# Side-chain replacements in an antibody Fv against Helicobacter pylori VapD

The starting design is an antibody Fv with no reliably predicted position on its target, the endoribonuclease VapD from Helicobacter pylori. All structures and binding outcomes here come from computation, and none has been measured.

Target sequence: MYALAFDLKIEILKKEYGEPYNKAYDDLRQELELLGFEWTQGSVYVNYSKENTLAQVYKAINKLSQIEWFKKSVRDIRAFKVEDFSDFTEIVKS

Starting design: VH: QVQLVQSGAEVKKPGASVKVSCKGSGYSYTYYFMHWVRQAPGQRLEWIGEISPNLGRTKYNQKFKGRVTLTVDISASTAYMELSSLRSEDTAVYYCARDGYVVTIEIWGQGTLVTVSS VL: DVVMTQSPLSLPVTPGEPASISCRSSQSLLNFDGYSFLNWYLQKPGQSPQLLIYGASNRFSGVPDRFSGSGSGTDFTLKISRVEAEDVGVYYCMQDVGTQPTFGQGTKVEIK

This is the structural model for those sequences.
């Protein structure tokens, strides 16, 4: 499994994407879902395929880089190999 | 079953436009990019462009930029390719093809023959 | 554009014998983890293309194991261990390393 995580520079995002800039995150979510990456929290996305390779990550990065406002706004974008994904939300809230 | 079903054959005169439809079934249409590819008689397959169904974001082969328009009707699960200012060399079979997550162009429609003749 | 070159362009075969098709790209199709963005398609007579091999060597679902792919970077080979009558058609390699896929010229395989 691979995860993608990114940060955007909000002031640049406001200029390049426009207002309301929060819609840019919804647009990115839709693009990433088309690439097999499911939203988890914040700007962290996971491809749950056990056979996933850096090939899928590379394709995702390549497609995202074609979105001009994303390219200009991205501060950081990184991929992480994930052995397991666990959700402790219900345990913490209990 | 995943299926892409295209509109029927078209005969056009030079200078006209053609609009080919591609209806998807057996999968969530909003989850996959749609590509268009053509094959002129005796020629290799040629990529025309792609469209993101949710955002309508397109990428075109520069050869066709200015003459091709890709659109999607999400509610009808149907993609469209419109090619304008037709020439005799645009005579070809036009395919829609669905992306996969790793493989670009995984599943193909049956093809639509467009004939441009005077 | 990435130029894809196939060889041979015409391949007459006898049923039961092996066949081999070469594909070369004008630039490397390799990514960081050793995956090559090279795919093979078969277009049977009167049909649309169908995916056979992806990532140079991975058979797509439902593809018989007589089909195998090999190669990395710029030089790739599709092999059919024992050609059957249903294997006739035009074989295409395609690269999807970038944002614009490009196809080889095709190799027409026919029974002799």
């Amino acid at each position: 499994m691979y995860a993608l995580a990114f940060d955007l520079k909000i002031e640049i995002l406001k200029k390049e994407y426009g207002e309301p800039y929060n819609k840019a995150y919804d647009d990115l979510r839709q693009e990433l879902e088309l690439l097999g990456f499911e939203w988890t929290q914040g700007s962290v996305y996971v491809n749950y395929s056990k056979e996933n390779t850096l090939a899928q990550v590379y394709k995702a990065i390549n497609k995202l880089s074609q979105i001009e406002w994303f390219k200009k706004s991205v501060r950081d974008i990184r991929a992480f190999k994930v052995e397991d994904f666990s959700d402790f939300t219900e345990i913490v809230k209990s | 079953q995943v299926q892409l079903v295209q509109s029927g054959a078209e005969v056009k005169k030079p200078g006209a436009s053609v609009k080919v439809s591609c209806k998807g079934s057996g999968y969530s249409y909003t989850y996959y990019f749609m590509h268009w590819v053509r094959q002129a008689p005796g020629q290799r397959l040629e990529w025309i462009g792609e469209i993101s169904p949710n955002l309508g974001r397109t990428k075109y082969n520069q050869k066709f930029k200015g003459r091709v328009t890709l659109t999607v009707d999400i509610s009808a699960s149907t993609a469209y390719m419109e090619l304008s200012s037709l020439r005799s060399e645009d005579t070809a079979v036009y395919y829609c093809a669905r992306d996969g997550y790793v493989v670009t162009i995984e599943i193909w429609g049956q093809g639509t023959l467009v004939t441009v003749s005077s | 554009d990435v130029v894809m070159t196939q060889s041979p362009l015409s391949l007459p075969v006898t049923p039961g014998e092996p066949a081999s098709i070469s594909c070369r790209s004008s630039q490397s199709l390799l990514n960081f983890d050793g995956y090559s963005f090279l795919n093979w398609y078969l277009q049977k007579p009167g049909q649309s293309p169908q995916l056979l091999i992806y990532g140079a060597s991975n058979r797509f679902s439902g593809v018989p194991d007589r089909f195998s792919g090999s190669g990395s970077g710029t030089d790739f080979t599709l092999k059919i261990s024992r050609v059957e009558a249903e294997d006739v058609g035009v074989y295409y390699c395609m690269q999807d390393v970038g944002t614009q896929p490009t196809f080889g010229q095709g190799t027409k395989v026919e029974i002799k």

Each step modifies the reference, meaning the best design so far, and is compared with it. Binder residues are labelled heavy or light and numbered sequentially along each chain.

## Step 1: heavy Asn54Leu/Tyr101Ser and light Phe37Ile

Heavy Asn54Leu/Tyr101Ser with light Phe37Ile is predicted to destabilize the complex. The replacements make a CDR-H2 position hydrophobic and remove aromatic rings from CDR-H3 and CDR-L1. Lost packing surface is a possible cause, but neither design is placed well enough to show it.

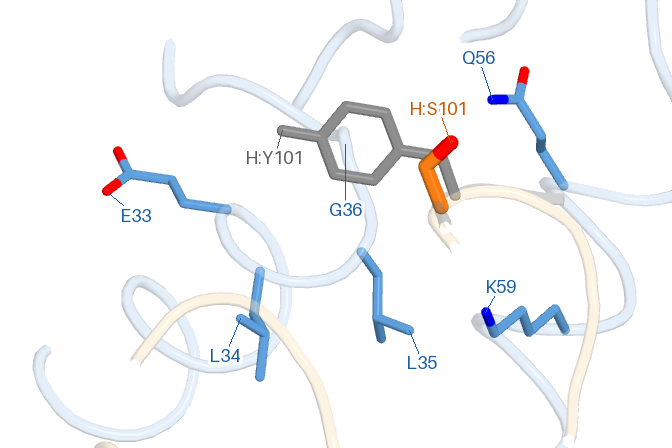
Heavy Tyr101Ser, with the old side chain in gray, the new one in orange and target residues including Leu34, Leu35 and Gln56 in blue. The close-ups each come from a single predicted structure, whose polar contacts are dashed; a bond that most other predictions lack is treated as absent in the text.

## Step 2: heavy Phe33Trp/Lys59Leu and light Asp96Trp

Combining heavy Phe33Trp/Lys59Leu with light Asp96Trp also gives a predicted destabilization. Bulky indoles enter CDR-H1 and CDR-L3, while CDR-H2 and CDR-L3 each lose a charge. Without a dependable binding geometry, the effects of size and charge remain unresolved.

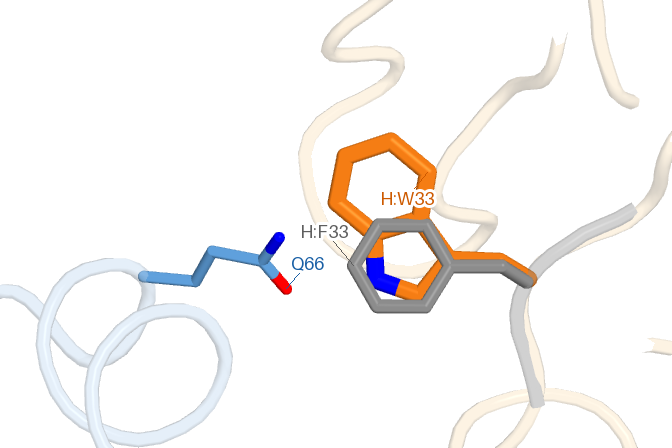
Heavy Phe33Trp and target Gln66, with the old binder laid onto the new pose.

## Step 3: light Phe32Tyr

On its own, light Phe32Tyr is predicted to destabilize the complex. It adds only a hydroxyl to a CDR-L1 ring. Such a group can be costly if buried without a partner, but the placement is too uncertain to tell whether that happens.

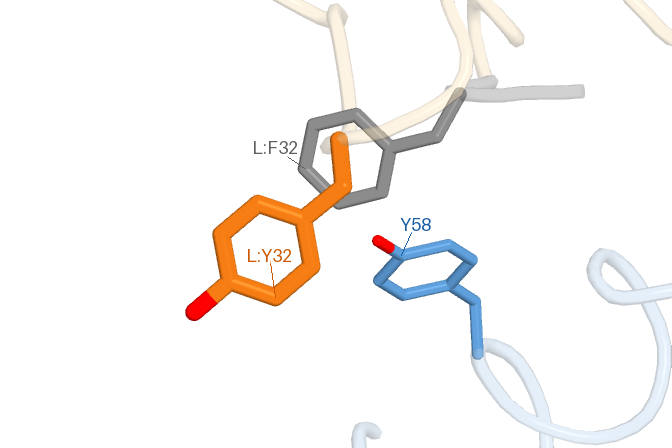
Light Phe32Tyr with target Tyr58.

## Step 4: heavy Tyr101Glu

Heavy Tyr101Glu lowers the predicted stability of the complex. A carboxylate replaces an aromatic ring in CDR-H3, and the Fv still lacks a defined position. Together with step 1, this suggests that the ring is useful, although the new charge could also be responsible.

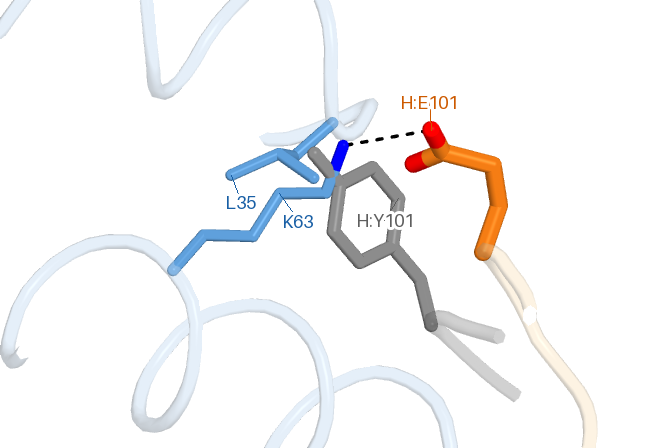
Heavy Tyr101Glu with target Leu35 and Lys63, the old binder superimposed on the new pose.

## Step 5: heavy Tyr31Phe/Phe33Glu/Val102Tyr

The prediction for heavy Tyr31Phe/Phe33Glu/Val102Tyr is a less stable complex. CDR-H1 loses a hydroxyl and trades a ring for an acid, while CDR-H3 gains bulk. There are no trustworthy contacts to indicate which change matters.

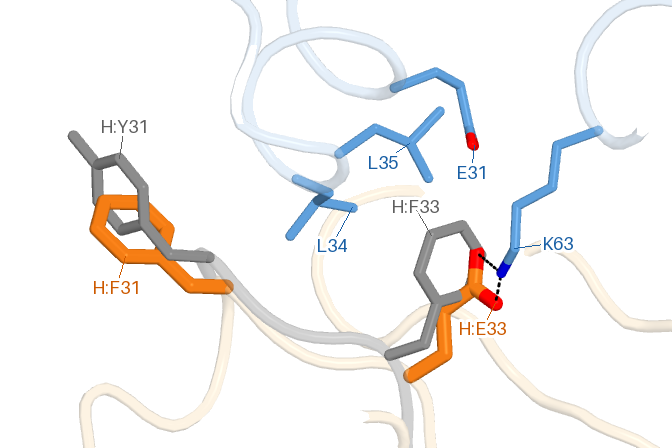
Heavy Phe33Glu and Tyr31Phe with target Glu31, Leu34, Leu35 and Lys63.

## Step 6: heavy Arg57Ile/Val103Arg/Thr104Gln

Heavy Arg57Ile/Val103Arg/Thr104Gln is predicted to destabilize the complex. The set removes a positive charge from CDR-H2, introduces one in CDR-H3 and lengthens the polar side chain beside it. The binding mode stays uncertain, leaving the loss unexplained.

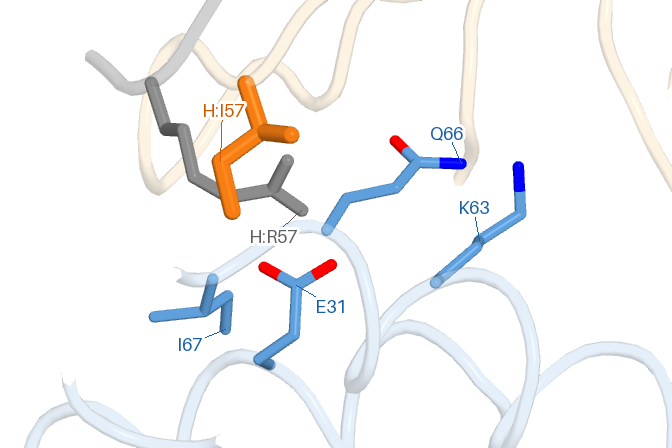
Heavy Arg57Ile with target Glu31, Lys63, Gln66 and Ile67.

## Step 7: heavy Asn54Tyr

Heavy Asn54Tyr leaves predicted stability essentially unchanged. Exchanging a small amide for a phenol in CDR-H2 does not settle the Fv onto the target, and the replacement is not kept.

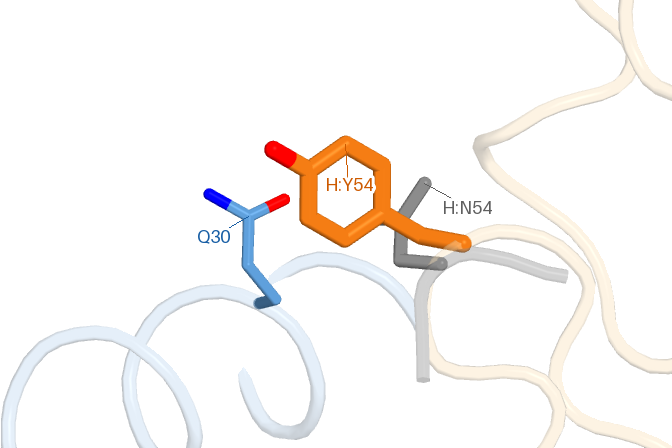
Heavy Asn54Tyr with target Gln30.

## Step 8: heavy Arg57Trp

With heavy Arg57Trp, the complex is predicted to be destabilized. As in step 6, a hydrophobic residue replaces this CDR-H2 arginine. Its charge or flexibility may therefore help, though no target partner can be assigned.

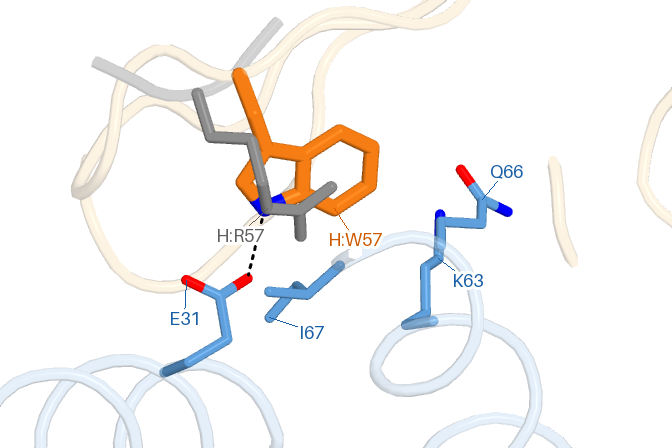
Heavy Arg57Trp with target Glu31, Lys63, Gln66 and Ile67.

## Step 9: light Val97Leu

Light Val97Leu is predicted to be neutral. The CDR-L3 side chain grows by a carbon and stays aliphatic, and the orientation of the Fv remains undetermined. Valine is retained.

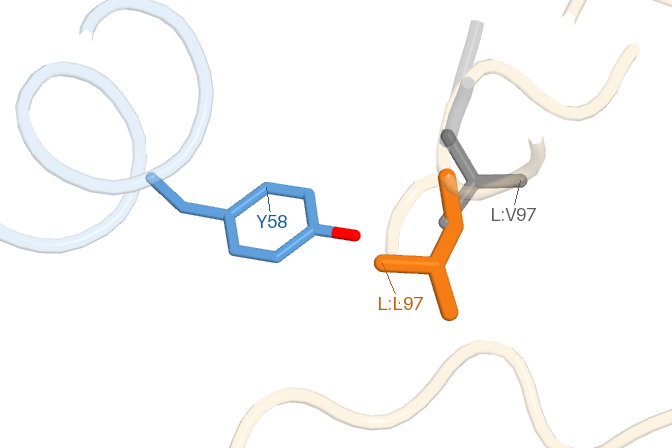
Light Val97Leu with target Tyr58.

## Step 10: heavy Ser52Arg and light Tyr35Phe

Heavy Ser52Arg with light Tyr35Phe makes no appreciable difference to predicted stability. Unlike the reference, however, this variant adopts a defined pose. Heavy Arg52 in CDR-H2 lies against target Glu31 and Leu34 and forms a salt bridge with the glutamate, while light Phe35 in CDR-L1 rests on target Tyr58. These chemically sensible contacts bring no net gain, so the starting design remains the reference.

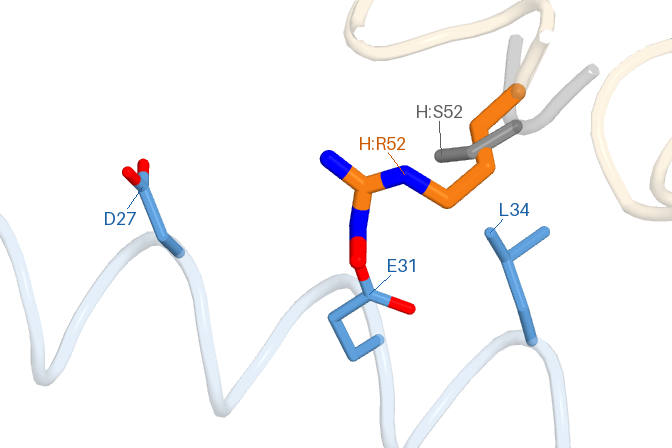
Heavy Ser52Arg with target Asp27, Glu31 and Leu34.

## Step 11: heavy Phe33Asn/Pro53Tyr and light Val97Tyr

Together, heavy Phe33Asn/Pro53Tyr and light Val97Tyr are predicted to destabilize the complex. CDR-H1 loses a ring, CDR-H2 loses a proline that may restrain its shape, and CDR-L3 gains bulk. Neither design has a reliable pose. Heavy Phe33 is also replaced in steps 2 and 5, but always alongside other changes, so its share is unknown.

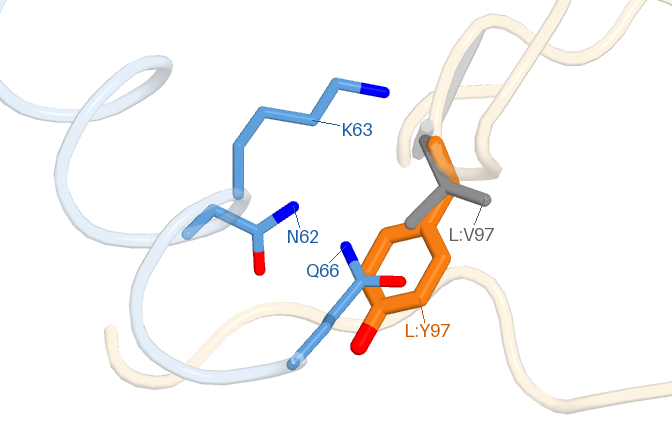
Light Val97Tyr with target Asn62, Lys63 and Gln66, the old binder overlaid on the new pose.

## Step 12: light Asn31Lys

Light Asn31Lys is predicted to stabilize the complex. The previously unsettled Fv takes a defined position, with this CDR-L1 lysine lying against target Tyr58, a helical residue. Lysine reaches farther than asparagine, and its methylene groups can cover an aromatic ring while the amine stays solvated, which may account for the gain. The variant becomes the reference.

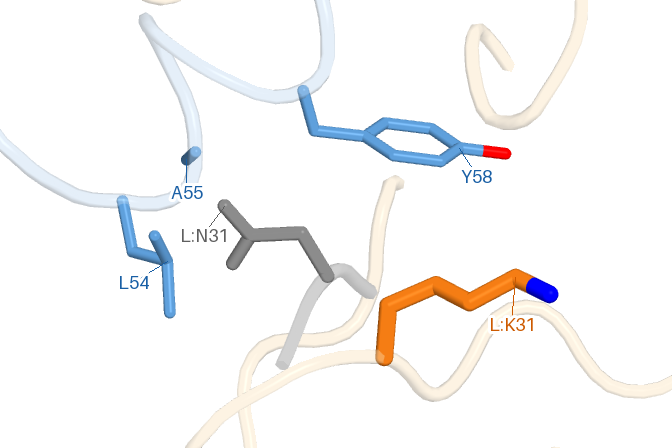
Light Asn31Lys with target Leu54, Ala55 and Tyr58.

## Step 13: heavy Val102Thr and light Asp33Asn

Adding heavy Val102Thr and light Asp33Asn is predicted to stabilize the complex further. In CDR-H3, heavy Val102 packs against target Gln56, whereas the similarly shaped threonine hydrogen-bonds to it. In CDR-L1, light Asp33 only grazes target Leu54, whereas the neutral asparagine hydrogen-bonds to target Tyr58.

Elsewhere, heavy Lys59 switches from packing to hydrogen bonding with target Gln66, heavy Tyr101 meets target Leu34, and light Lys31 gains a hydrogen bond to target Asn62. Light Phe32 and Phe37 lose their packing with target Leu54 and Ala55, respectively. Better polar pairing at almost constant size is a plausible explanation, although the replacements are not tested separately. Both are carried forward.

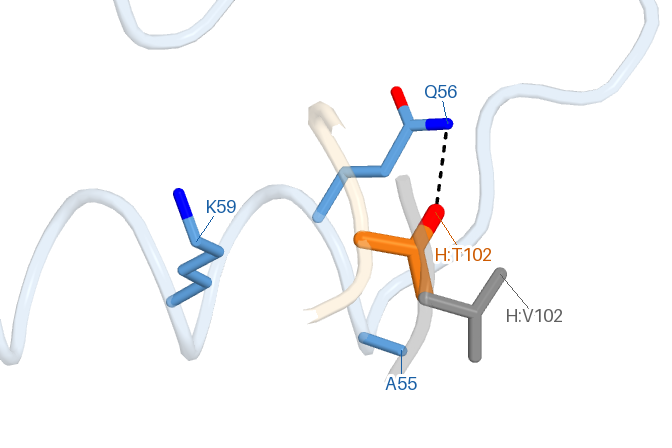
Heavy Val102Thr with target Ala55, Gln56 and Lys59.

## Step 14: heavy Leu55Ile and light Phe32Tyr

Heavy Leu55Ile with light Phe32Tyr leaves the complex about as stable as the reference in the prediction. The CDR-H2 isoleucine keeps the leucine's contacts with target Asp27 and Gln30 and adds Glu31. Light Tyr32 preserves the ring's packing against target Tyr58, Ile61 and Asn62, and hydrogen-bonds to both the backbone and side chain of Asn62.

The backbone of light Val97 also bonds to target Asn62, and light Thr99 meets target Gln66, but light Asn33 loses its hydrogen bond to target Tyr58. That loss may offset the gains, and the pair is not adopted.

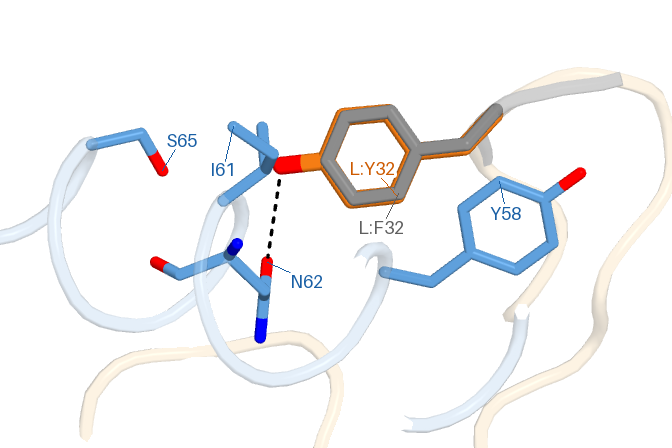
Light Phe32Tyr with target Tyr58, Ile61, Asn62 and Ser65.

## Step 15: light Phe37Asn

Light Phe37Asn is predicted to destabilize the complex severely. In the reference, this CDR-L1 ring sits against target Tyr58, Lys59 and Asn62, spanning adjacent helical turns. With asparagine, the Fv can no longer be placed with confidence. A small polar amide probably cannot supply the same broad packing surface, and because the replacement is made alone, the loss traces to this position. Phenylalanine stays.

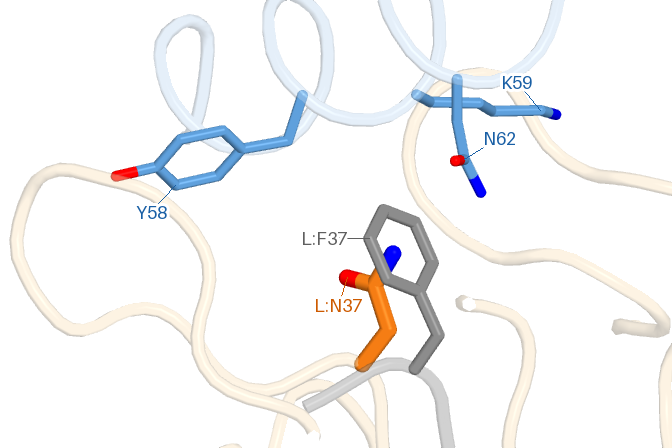
Light Phe37Asn with target Tyr58, Lys59 and Asn62.

## Step 16: heavy Tyr32Arg and light Phe32Tyr/Thr99Gly

Heavy Tyr32Arg with light Phe32Tyr/Thr99Gly is predicted to stabilize the complex. The direct contacts hardly change. Before and after, heavy position 32 in CDR-H1 only brushes target Leu34, light position 99 in CDR-L3 only brushes target Gln66, and the ring at light position 32 covers target Tyr58, Ile61 and Asn62.

Heavy Thr102 gains packing against target Ala55, while hydrogen bonds disappear between light Lys31 and target Asn62 and between the light Gly98 backbone and target Gln66. These shifts do not explain the improvement. Nor can the tyrosine be credited, given its unfavorable result in step 3 and the neutral pair in step 14. All three replacements enter the reference.

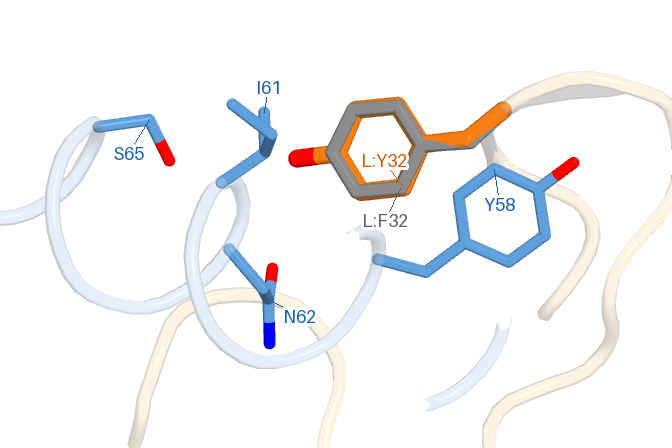
Light Phe32Tyr shown with target Tyr58, Ile61, Asn62 and Ser65.

## Step 17: heavy Phe33His

Heavy Phe33His has no clear effect on predicted stability. The CDR-H1 phenylalanine contacts target Glu31, Leu34, Leu35 and Lys63. Histidine keeps the leucine contacts and hydrogen-bonds to Glu31, but no longer packs against Lys63. Heavy Tyr101 gains contact with target Gln56 and light Tyr54 hydrogen-bonds to target Asn52, while heavy Thr102 leaves target Ala55. A polar ring appears to trade some packing for hydrogen bonding at little net cost. The reference keeps phenylalanine.

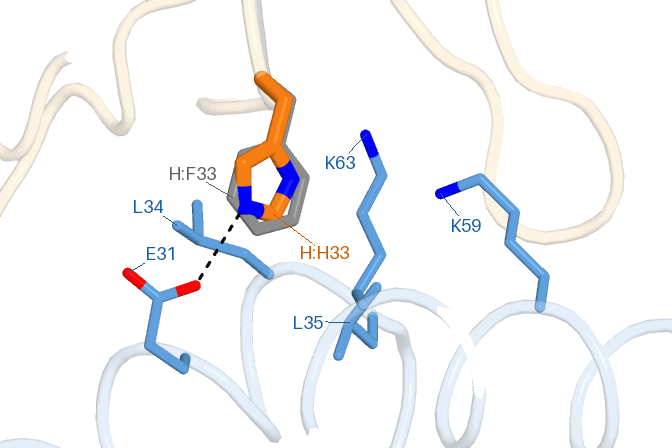
Heavy Phe33His with target Glu31, Leu34, Leu35, Lys59 and Lys63.

## Step 18: heavy Tyr29Phe/Tyr31Gly and light Tyr32Phe

For heavy Tyr29Phe/Tyr31Gly with light Tyr32Phe, the predicted result is destabilization. In CDR-H1, heavy position 29 has no persistent target contact with either ring. Heavy Tyr31 skims target Leu34, and the glycine is similarly peripheral to target Glu33 and Leu34. Light Phe32 packs against the same residues as the tyrosine.

Farther away, heavy Asp99 loses its salt bridge to target Lys63. This may outweigh the new hydrogen bonds from light Lys31 to target Asn62 and Ser65 and the packing of light Phe37 against target Lys59. Glycine could also loosen CDR-H1, but no single replacement is isolated. None is kept.

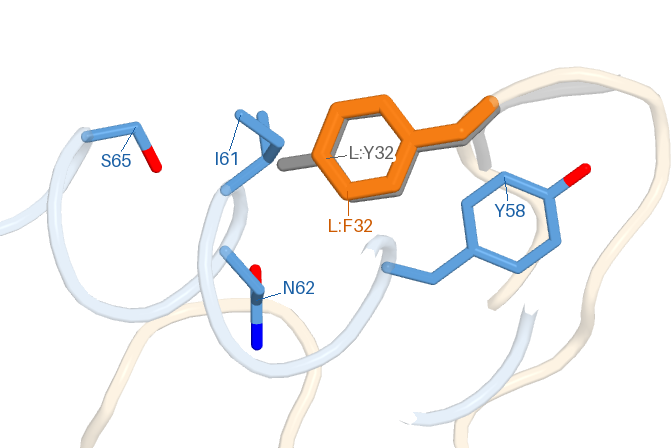
Light Tyr32Phe with target Tyr58, Ile61, Asn62 and Ser65.

## Step 19: light Val97Phe

Light Val97Phe is predicted neither to stabilize nor to destabilize the complex appreciably. The CDR-L3 valine scarcely reaches target Asn62, whereas the larger ring packs against it. Backbone hydrogen bonds form from light Tyr32 to target Tyr58 and from light Gly98 to target Asn62, and heavy Tyr101 meets target Gln56.

In exchange, heavy Leu55 loses contact with target Gln30, and heavy Thr102 loses its packing against target Ala55 and its hydrogen bond to Gln56. Gains on the light chain seem to be balanced by losses on the heavy chain, and the reference is unchanged.

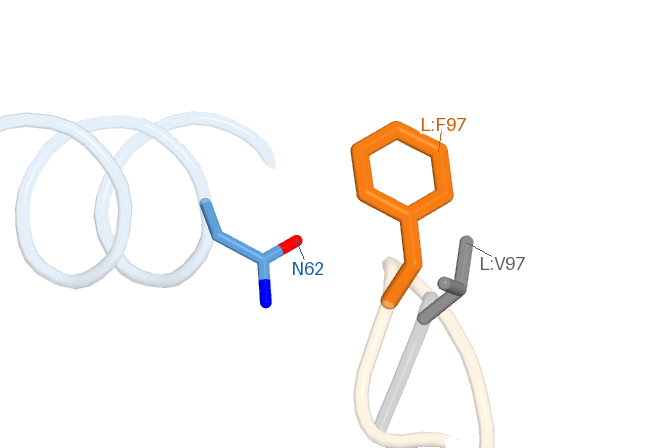
Light Val97Phe with target Asn62.

## The resulting design and what the predictions favor

The best design is that of step 16, carrying heavy Tyr32Arg/Val102Thr and light Asn31Lys/Phe32Tyr/Asp33Asn/Thr99Gly. It is predicted to form a far more stable complex than the starting design, and its interface is modelled with moderate confidence.

Final design: VH: QVQLVQSGAEVKKPGASVKVSCKGSGYSYTYRFMHWVRQAPGQRLEWIGEISPNLGRTKYNQKFKGRVTLTVDISASTAYMELSSLRSEDTAVYYCARDGYTVTIEIWGQGTLVTVSS VL: DVVMTQSPLSLPVTPGEPASISCRSSQSLLKYNGYSFLNWYLQKPGQSPQLLIYGASNRFSGVPDRFSGSGSGTDFTLKISRVEAEDVGVYYCMQDVGGQPTFGQGTKVEIK

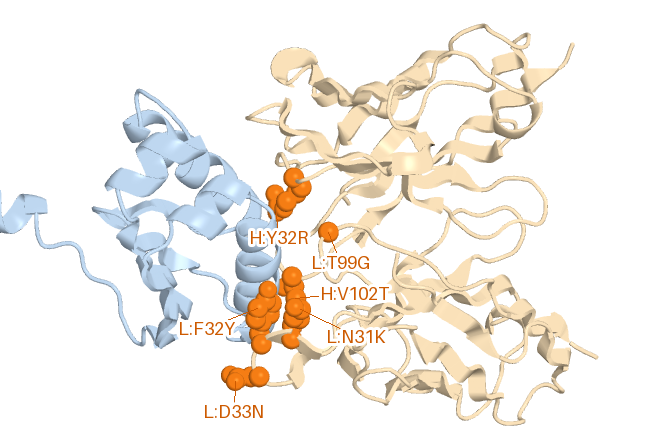
The whole final complex, with the target in pale blue, the binder in pale orange and side chains that differ from the start as orange spheres.

The predictions favor a binder that covers two largely helical stretches of VapD, Asp27 to Gly36 and Ala55 to Ile67. Around target Tyr58 and Asn62, the light chain supplies an aromatic surface made of Tyr32, Tyr35 and Phe37, with the strongest evidence for Phe37. Lysine is preferred to asparagine at light position 31, although it is not among the main final contacts. Small neutral polar side chains, light Asn33 and heavy Thr102, are favored as a pair and hydrogen-bond to target Tyr58 and Gln56, respectively.

On the heavy chain, Phe33 and Tyr101 cover target Leu34 and Leu35, with Pro53 and Leu55 extending the packing along that helix. Rings appear to suit both aromatic positions, and histidine is tolerated at heavy position 33. Acidic residues match the target's lysines: heavy Asp99 forms salt bridges with Lys59 and Lys63, and heavy Glu50 with Lys63. Heavy Ser52 hydrogen-bonds to target Glu31, while the backbones of heavy Gly100 and light Asp96 bond to target Lys59 and Asn62. The case for these polar interactions rests mainly on the modelled structure.

The predictions argue against trading the rings at light Phe37 or heavy Tyr101 for small polar or acidic side chains, and against hydrophobic replacements of heavy Arg57, though the heavy-chain evidence comes from the poorly placed starting design. They also show no benefit from new contacts that come at the expense of the hydrogen bonds made by light Asn33 or heavy Thr102. What they favor is intact aromatic packing, bordered by compact polar groups and by acids facing the target's lysines.